Nanobody variants against a Frigoribacterium DUF2218 protein

The target is a DUF2218 domain-containing protein from Frigoribacterium, possibly just one domain of it.

Target sequence: MITATATVHTAHDAAGLFWLSRRLLSEHVAARVDEGQYLVQLADAGTVLLTETPEMLRFDVVVRDELSARRTRRALSAALHRLSPGAVSAMTWQVDALGSEPLPA

Starting nanobody: EVQLVESGGGLVQPGRSLTLSCAASGFTSDSDTTGWYRQAPGKQRELVAAINSRATGYADSVKGRFTISRDNAKNSIYLQMNSLRPEDTALYYCARERSGGGEILKYVWGQGTQVTVSS

In silico complex, binder last:
């Protein structure tokens, strides 16, 4: 099992982050699991957990293997780039194996 | 249960303004997102503006011209549309995100109000 995290930090104001999350939710099957937290099904790549905060959008995924992690990254990156090219330039992607080391901020 | 009723549509000339209203009946939550969508003939429905208790957002095509707002006392959401263009012609719907844990995200939709921008 592999955990991976994508973070979109603001080069955008809070309204831009809000809009990006609304666009993503409107184009995909999703379930709200808590206030500001959604499970979003990406076509071809599986499900990511979206967490909205005032400063960033955070995406977490748990997948079977590295190939699945790369597929999910590609699908998420493509979706965000289509919706807001600036969001792609502000995205980080971190992979953490089972028994994992701490992820950097 | 929530019902949404849109109003305020009409025929206007380019450059003019309209205000759309979306009145909700029944229980609502401030944390639920409400949005204005539009669908022009032959096109897919698109989100144009959204609001919840923490933020507002707009499609690039309407930013600076449209303003979404909320009046909690009237349980209503508004869309102020300024500098209207012929390409804004569409059926406008409001939709509200339903509260619920763990279930597929569902929306409550209004019936739509027509906006036609023509000279």
């Amino acid at each position: 099992m592999i955990t991976a995290t994508a973070t979109v930090h603001t080069a955008h104001d809070a309204a831009g982050l809000f809009w990006l999350s609304r666009r993503l939710l409107s184009e995909h099957v999703a379930a709200r699991v808590d206030e500001g937290q959604y499970l979003v099904q990406l076509a071809d790549a599986g499900t990511v957990l979206l967490t909205e905060t005032p400063e960033m959008l955070r995406f977490d995924v748990v997948v079977r293997d590295e190939l699945s992690a790369r597929r999910t990254r590609r699908a998420l990156s493509a979706a965000l780039h289509r919706l807001s090219p600036g969001a792609v330039s502000a995205m980080t992607w971190q992979v953490d194996a089972l028994g994992s080391e701490p992820l950097p901020a | 249960e929530v019902q949404l009723v849109e109003s305020g549509g009409g025929l206007v000339q380019p450059g003019r303004s309209l205000t759309l209203s979306c009145a909700a009946s029944g229980f609502t939550s401030d944390s639920d997102t409400t949005g204005w969508y539009r669908q022009a003939p032959g096109k897919q429905r698109e989100l144009v503006a959204a609001i919840n208790s923490r933020a507002t957002g707009y499609a690039d095509s309407v930013k600076g011209r449209f303003t979404i707002s909320r009046d909690n006392a009237k349980n209503s959401i508004y869309l102020q549309m300024n500098s209207l263009r012929p390409e804004d012609t569409a059926l406008y719907y409001c939709a509200r995100e339903r509260s619920g844990g763990g279930e597929i995200l569902k929306y409550v939709w209004g019936q739509g109000t027509q906006v036609t921008v023509s000279s």

The target site spans a helical face, including Phe18, Trp19, Arg22, Leu25 and Ser26, and strand residues Ala30 to Asp34 and Tyr38. Numbering is sequential along each chain, without an antibody scheme. All structures and outcomes here come from computation, not from measurement. Each variant is built on the best design so far, called the reference, and compared with it.

1. Does Ser31→Lys/Gly100→Glu enhance binding? No, predicted binding is unaltered. In CDR1, Lys31 turns a faint contact with target Glu35 into a salt bridge. However, CDR3 position 100 stops brushing target Arg32, and framework Leu47 loses its packing against target Arg22, so gains and losses may cancel.

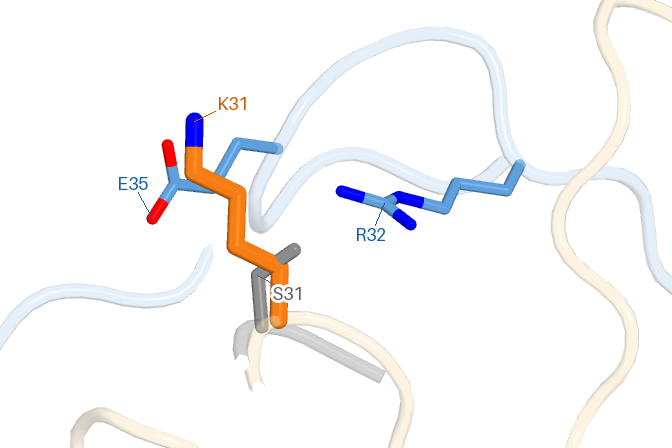
Ser31→Lys near target Arg32 and Glu35, with the old side chain gray, the new one orange and target residues blue. These views use one predicted model apiece and draw its polar contacts as dashes; a bond that most other predictions lack is treated as absent in the text.

2. What does Ala50→Ile/Ala55→Met do to target engagement? It is predicted to weaken it. Both CDR2 alanines rest against target Phe18, and the variant cannot be placed reliably. Larger side chains may crowd that ring.

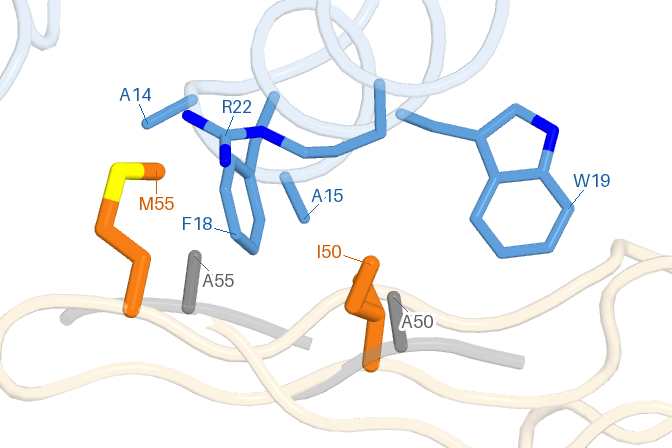
Ala50→Ile/Ala55→Met beside target Phe18, Trp19 and Arg22.

3. Tighter or looser binding after Asp32→Ser/Ser99→Asp? Neither, really, in the prediction. Target Arg32 loses its salt bridge to binder Asp32 and its hydrogen bond to binder Ser99, while binder Leu105 gains packing against target Ala30. Those polar links seem dispensable, perhaps because water competes for them.

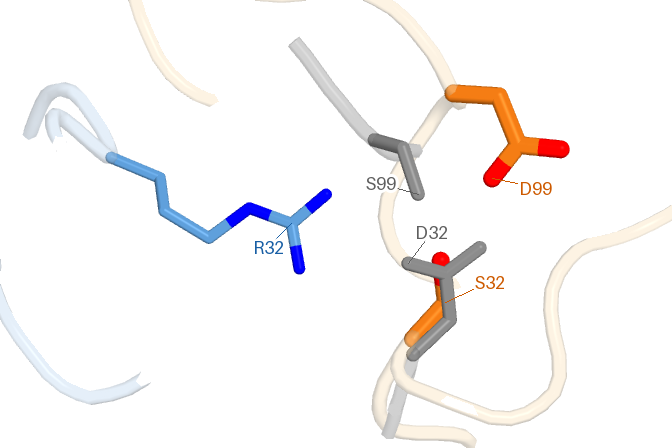
Asp32→Ser/Ser99→Asp with target Arg32.

4. Is Gly57→Tyr/Arg98→Ala favourable or unfavourable for binding? Unfavourable, as modelled. Gly57 in CDR2 grazes target Phe18 and Trp19, whereas Arg98 in CDR3 has no lasting contact. The variant's placement is uncertain, so crowding by tyrosine is only an inference.

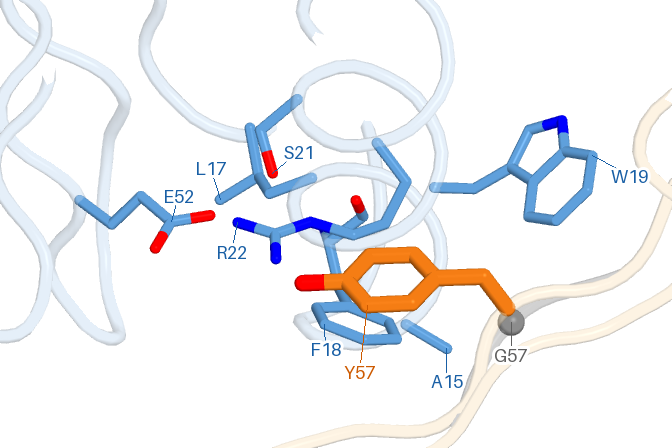
Gly57→Tyr laid onto the reference pose, near target Phe18, Trp19 and Arg22.

5. Does the nanobody bind better with Arg98→Leu/Gly100→Ser? No, it is predicted to bind about the same. Position 98 still has no stable partner, and Ser100 skims target Arg32 as glycine does. Binder Leu105 adds contact with target Leu25 and Ala30, to no evident benefit.

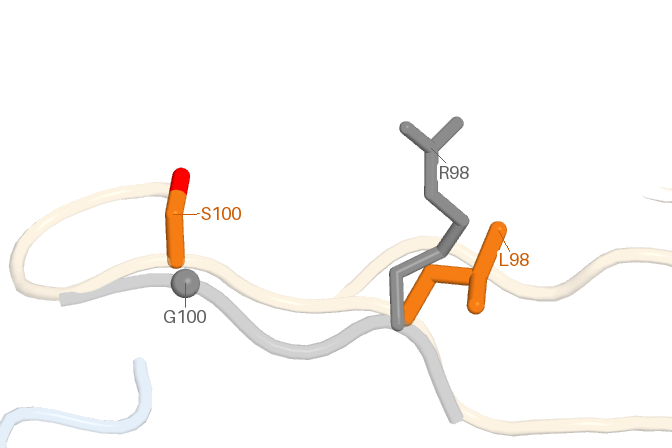
Arg98→Leu/Gly100→Ser, with no target residue close enough to draw.

6. Does Asn52→Ile/Gly100→Gln enhance binding? No, it greatly reduces predicted binding. Asn52 in CDR2 lies against target Phe18, Gly100 only brushes target Arg32, and the variant yields no trustworthy complex. Since position 100 tolerates glutamate and serine, suspicion falls on the branched isoleucine.

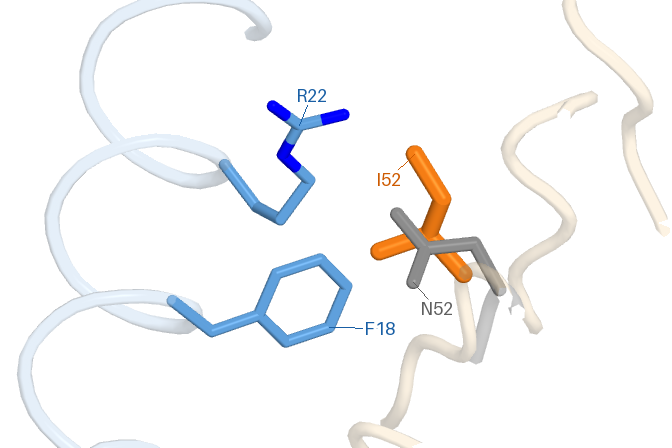
Asn52→Ile laid onto the reference pose, near target Phe18 and Arg22.

7. What follows for engagement from Ala50→Phe/Ala55→Lys? Much weaker engagement is expected. An aromatic ring and a long charged chain replace the methyl groups touching target Phe18, and no dependable arrangement emerges. Lack of room is again plausible, though neither edit is tested alone.

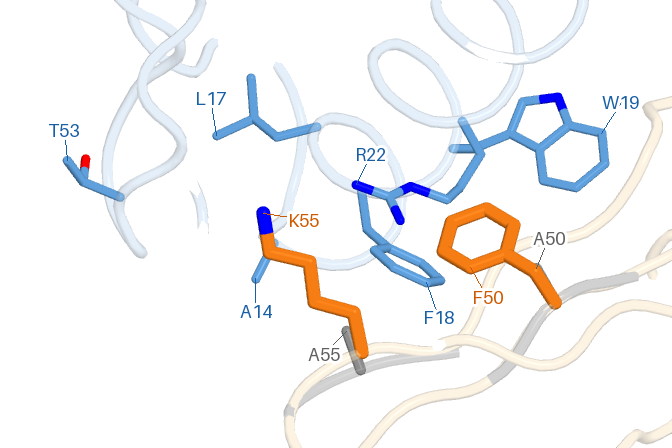
Ala50→Phe/Ala55→Lys laid onto the reference pose, near target Phe18, Trp19 and Arg22.

8. Tighter or looser after Gly57→Ser/Arg98→Glu? Looser, by prediction. Ser57 sits against target Ala15, Phe18 and Trp19, making more contact than glycine, while position 98 remains unengaged. The contacts do not explain the loss.

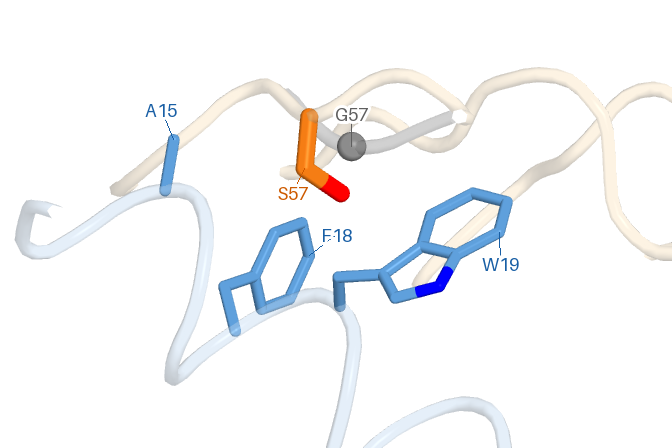
Gly57→Ser beside target Ala15, Phe18 and Trp19.

9. Is Gly57→Leu/Arg98→Gly favourable or unfavourable? Strongly unfavourable for computed binding, with the docking left unresolved. Leucine may not fit where glycine skirts target Phe18 and Trp19, and glycine at the noncontacting position 98 could loosen CDR3.

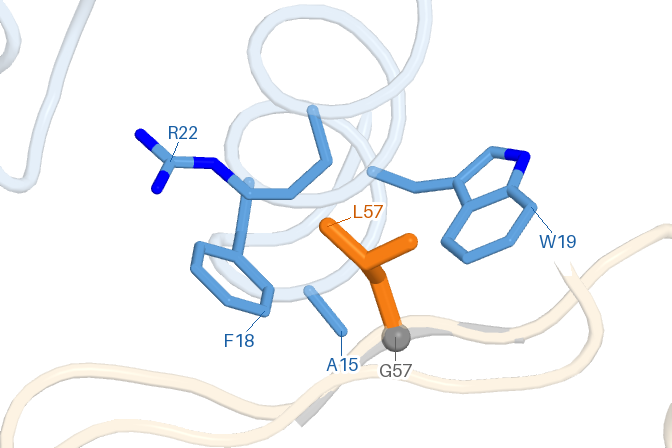
Gly57→Leu laid onto the reference pose, near target Phe18 and Trp19.

10. Does the nanobody bind better with Gly100→Pro/Leu105→Ile? Yes, predicted binding is better, and this variant replaces the start as the reference. In CDR3, Ile105 keeps leucine's backbone hydrogen bond to target Ala30 and its contact with Tyr38, while also nestling against target Leu25, Ala30 and Ala31. Binder Tyr107 gains hydrogen bonds to the target backbone at Leu25 and Ser26, although binder Gly102 loses its backbone bond to target Arg32. Pro100 makes no lasting contact but may stiffen the loop, so either edit could contribute.

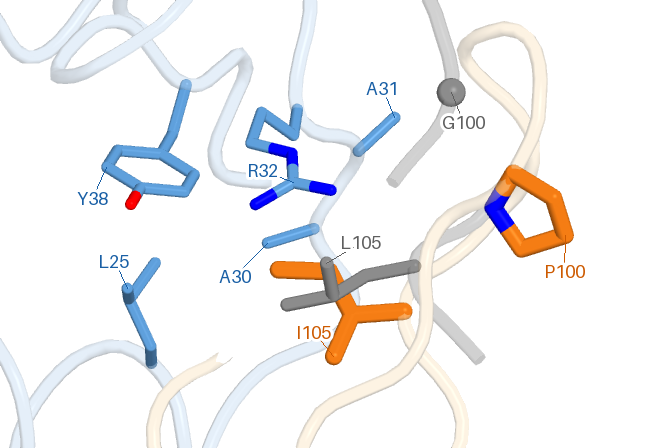
Gly100→Pro/Leu105→Ile with target Leu25, Ala30, Ala31, Arg32 and Tyr38.

11. Does Thr33→Trp/Ala50→Val enhance binding? No, modelled binding falls sharply. Thr33 in CDR1 lies against target Arg22, and Ala50 against target Phe18. The variant has no reliable placement, but both edits add bulk where space may be scarce.

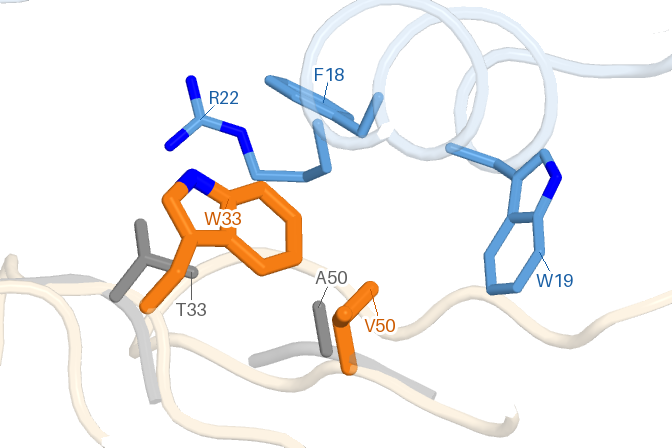
Thr33→Trp/Ala50→Val beside target Phe18, Trp19 and Arg22.

12. How does Arg54→Gly/Gly57→Tyr affect engagement? It is predicted to become much weaker, and the new contacts are uncertain. Removing Arg54 from CDR2 forfeits a salt bridge to target Glu35, and tyrosine may again crowd target Ala15, Phe18 and Trp19, which glycine only grazes.

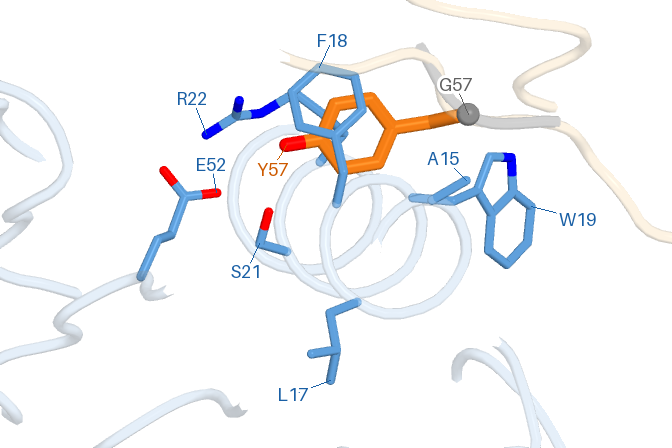
Gly57→Tyr laid onto the reference pose, near target Ala15, Phe18 and Trp19.

13. Tighter or looser after Ile51→Leu/Gly101→Leu? Much tighter, as predicted, and both edits join the reference. Where Gly101 has no regular partner, Leu101 lies against target Arg32 and Val33. Binder Ser99 gains packing and a backbone hydrogen bond with that arginine, and binder Gly102 recovers its backbone bond to it. Position 51 hardly meets target Phe18 before or after, so anchoring of CDR3 by Leu101 is the likelier explanation, although the edits are not separated.

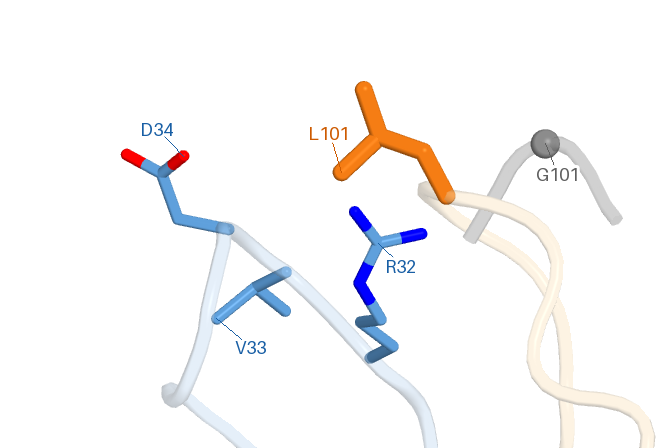
Gly101→Leu beside target Arg32, Val33 and Asp34.

14. Is Gly57→Ile/Ser99→Asp favourable or unfavourable? Highly unfavourable for predicted binding, and no convincing complex forms. Isoleucine puts bulk where glycine skims target Ala15, Phe18 and Trp19. Asp99 is tolerated in variant 3, but Ser99 now fits against target Arg32, so both edits could matter.

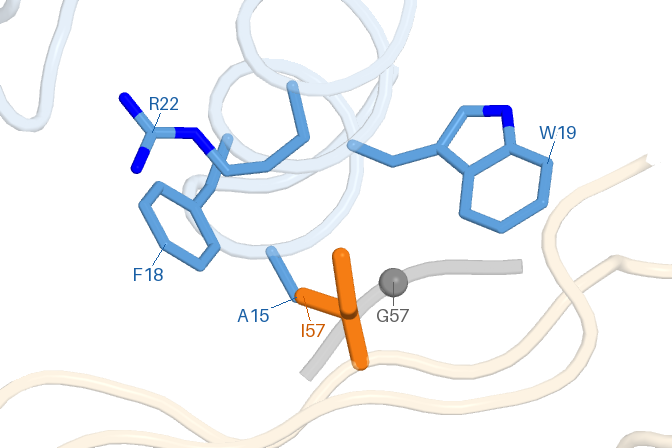
Gly57→Ile near target Ala15, Phe18, Trp19 and Arg22.

15. Does the nanobody bind better with Ile104→Glu/Tyr107→Leu? No, worse in the model. In CDR3, Glu104 preserves isoleucine's contact with target Val29, though a charge suits that nonpolar neighbour less. Leu107 lacks tyrosine's hydroxyl and ring, and loses the hydrogen bonds to target Leu25 and Ser26 along with the packing against Ser26. Binder Ala50 also parts from target Arg22.

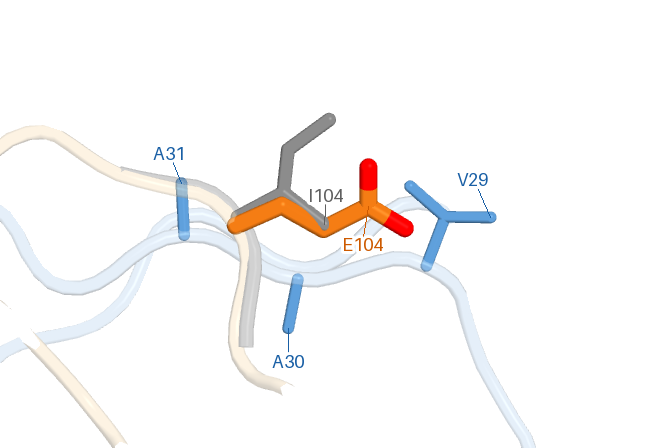
Ile104→Glu beside target Val29, Ala30 and Ala31.

16. Does Ala50→Trp/Asn52→Leu enhance binding? No, computed binding drops steeply. Both positions still meet target Phe18, and Trp50 trades target Arg22 for Ala15 and Trp19. Binder Ile105 gains target Ala31, but binder Tyr37 and Ala55 lose target Ser26 and Phe18, respectively. The large ring may push the surfaces out of register.

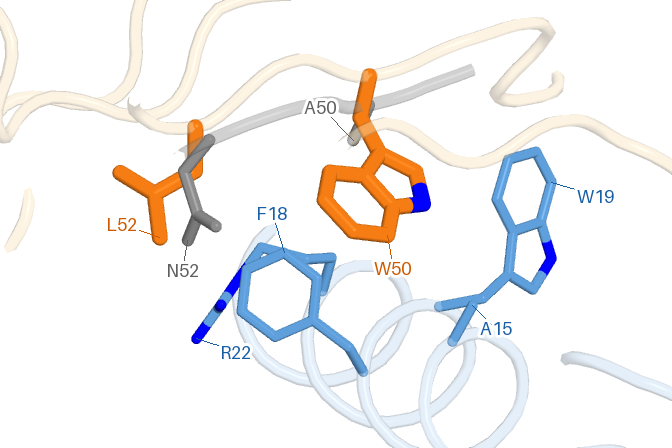
Ala50→Trp/Asn52→Leu with target Ala15, Phe18, Trp19 and Arg22.

17. What is the consequence of Tyr58→Val/Glu103→Trp for engagement? Weaker engagement is predicted. Position 58 in CDR2 still brushes target Trp19, and position 103 in CDR3 keeps its backbone hydrogen bond to target Arg32. These unchanged contacts leave the decline unexplained.

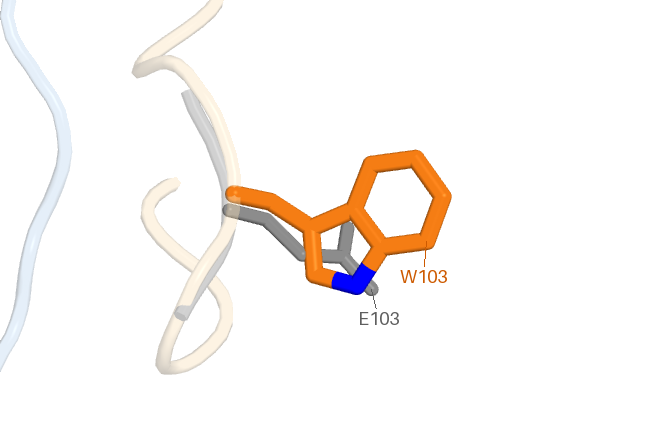
Glu103→Trp, with no target residue close enough to draw.

18. Tighter or looser after Ala59→Tyr/Ile105→Phe? Far looser, as modelled. Tyr59 in CDR2 still meets target Trp19, and Phe105 retains target Leu25, Ala30 and Tyr38. Binder Thr33 gains target Phe18, yet binder Ala50 loses target Arg22 and binder Tyr107 loses its hydrogen bonds to the target backbone. Accommodating the rings may disturb their surroundings.

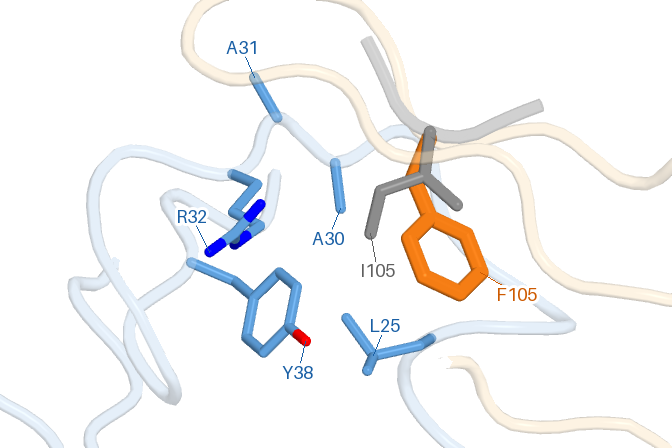
Ile105→Phe among target Leu25, Ala30 and Tyr38.

19. Is Gly57→Met/Ala59→Leu favourable or unfavourable? Very unfavourable for expected binding. Met57 presses against target Ala15, Phe18 and Trp19, which glycine merely skims, while Leu59 touches Trp19 less than alanine does. Binder Leu47 and Ala50 lose target Arg22, and binder Tyr107 loses its bond to target Leu25. The added bulk may wedge the interface apart.

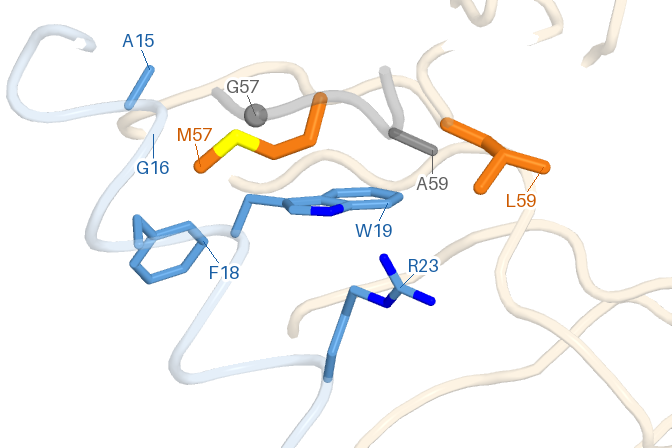
Gly57→Met/Ala59→Leu near target Ala15, Phe18, Trp19 and Arg23.

The best design overall is variant 13, carrying Ile51→Leu/Gly100→Pro/Gly101→Leu/Leu105→Ile. Its predicted binding is far better than the start's, with moderate confidence in the modelled interface.

Final sequence: EVQLVESGGGLVQPGRSLTLSCAASGFTSDSDTTGWYRQAPGKQRELVAALNSRATGYADSVKGRFTISRDNAKNSIYLQMNSLRPEDTALYYCARERSPLGEIIKYVWGQGTQVTVSS

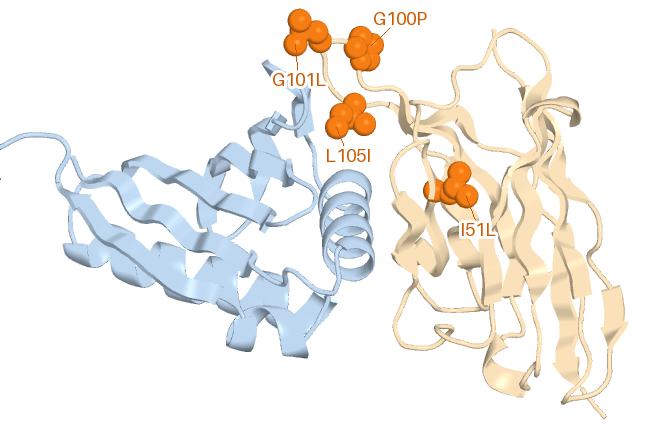
The final complex, with the target pale blue, the binder pale orange and side chains that differ from the start as orange spheres.

What, then, does this target want? Along its strand, the predictions favour a CDR3 that combines backbone hydrogen bonds with aliphatic packing. Binder positions 99, 102 and 103 bond to target Arg32, Leu101 covers target Arg32 and Val33, and Ile105 fits among target Leu25, Ala30 and Tyr38. Binder Tyr107 supplies hydrogen bonds to the target backbone at Leu25 and Ser26.

Against target Phe18 and Trp19, the predictions favour a compact CDR2: alanine at 50, 55 and 59, asparagine at 52 and glycine at 57. Target Arg22 is met by binder Thr33, Leu47 and a salt bridge from Glu97, though the last two are never varied. Because edits come in pairs, individual preferences remain inferences. The clearest thing to avoid is extra bulk facing the helix, since every variant that enlarges binder position 50 or 57 is predicted to bind worse, even when the new side chain touches more of the target.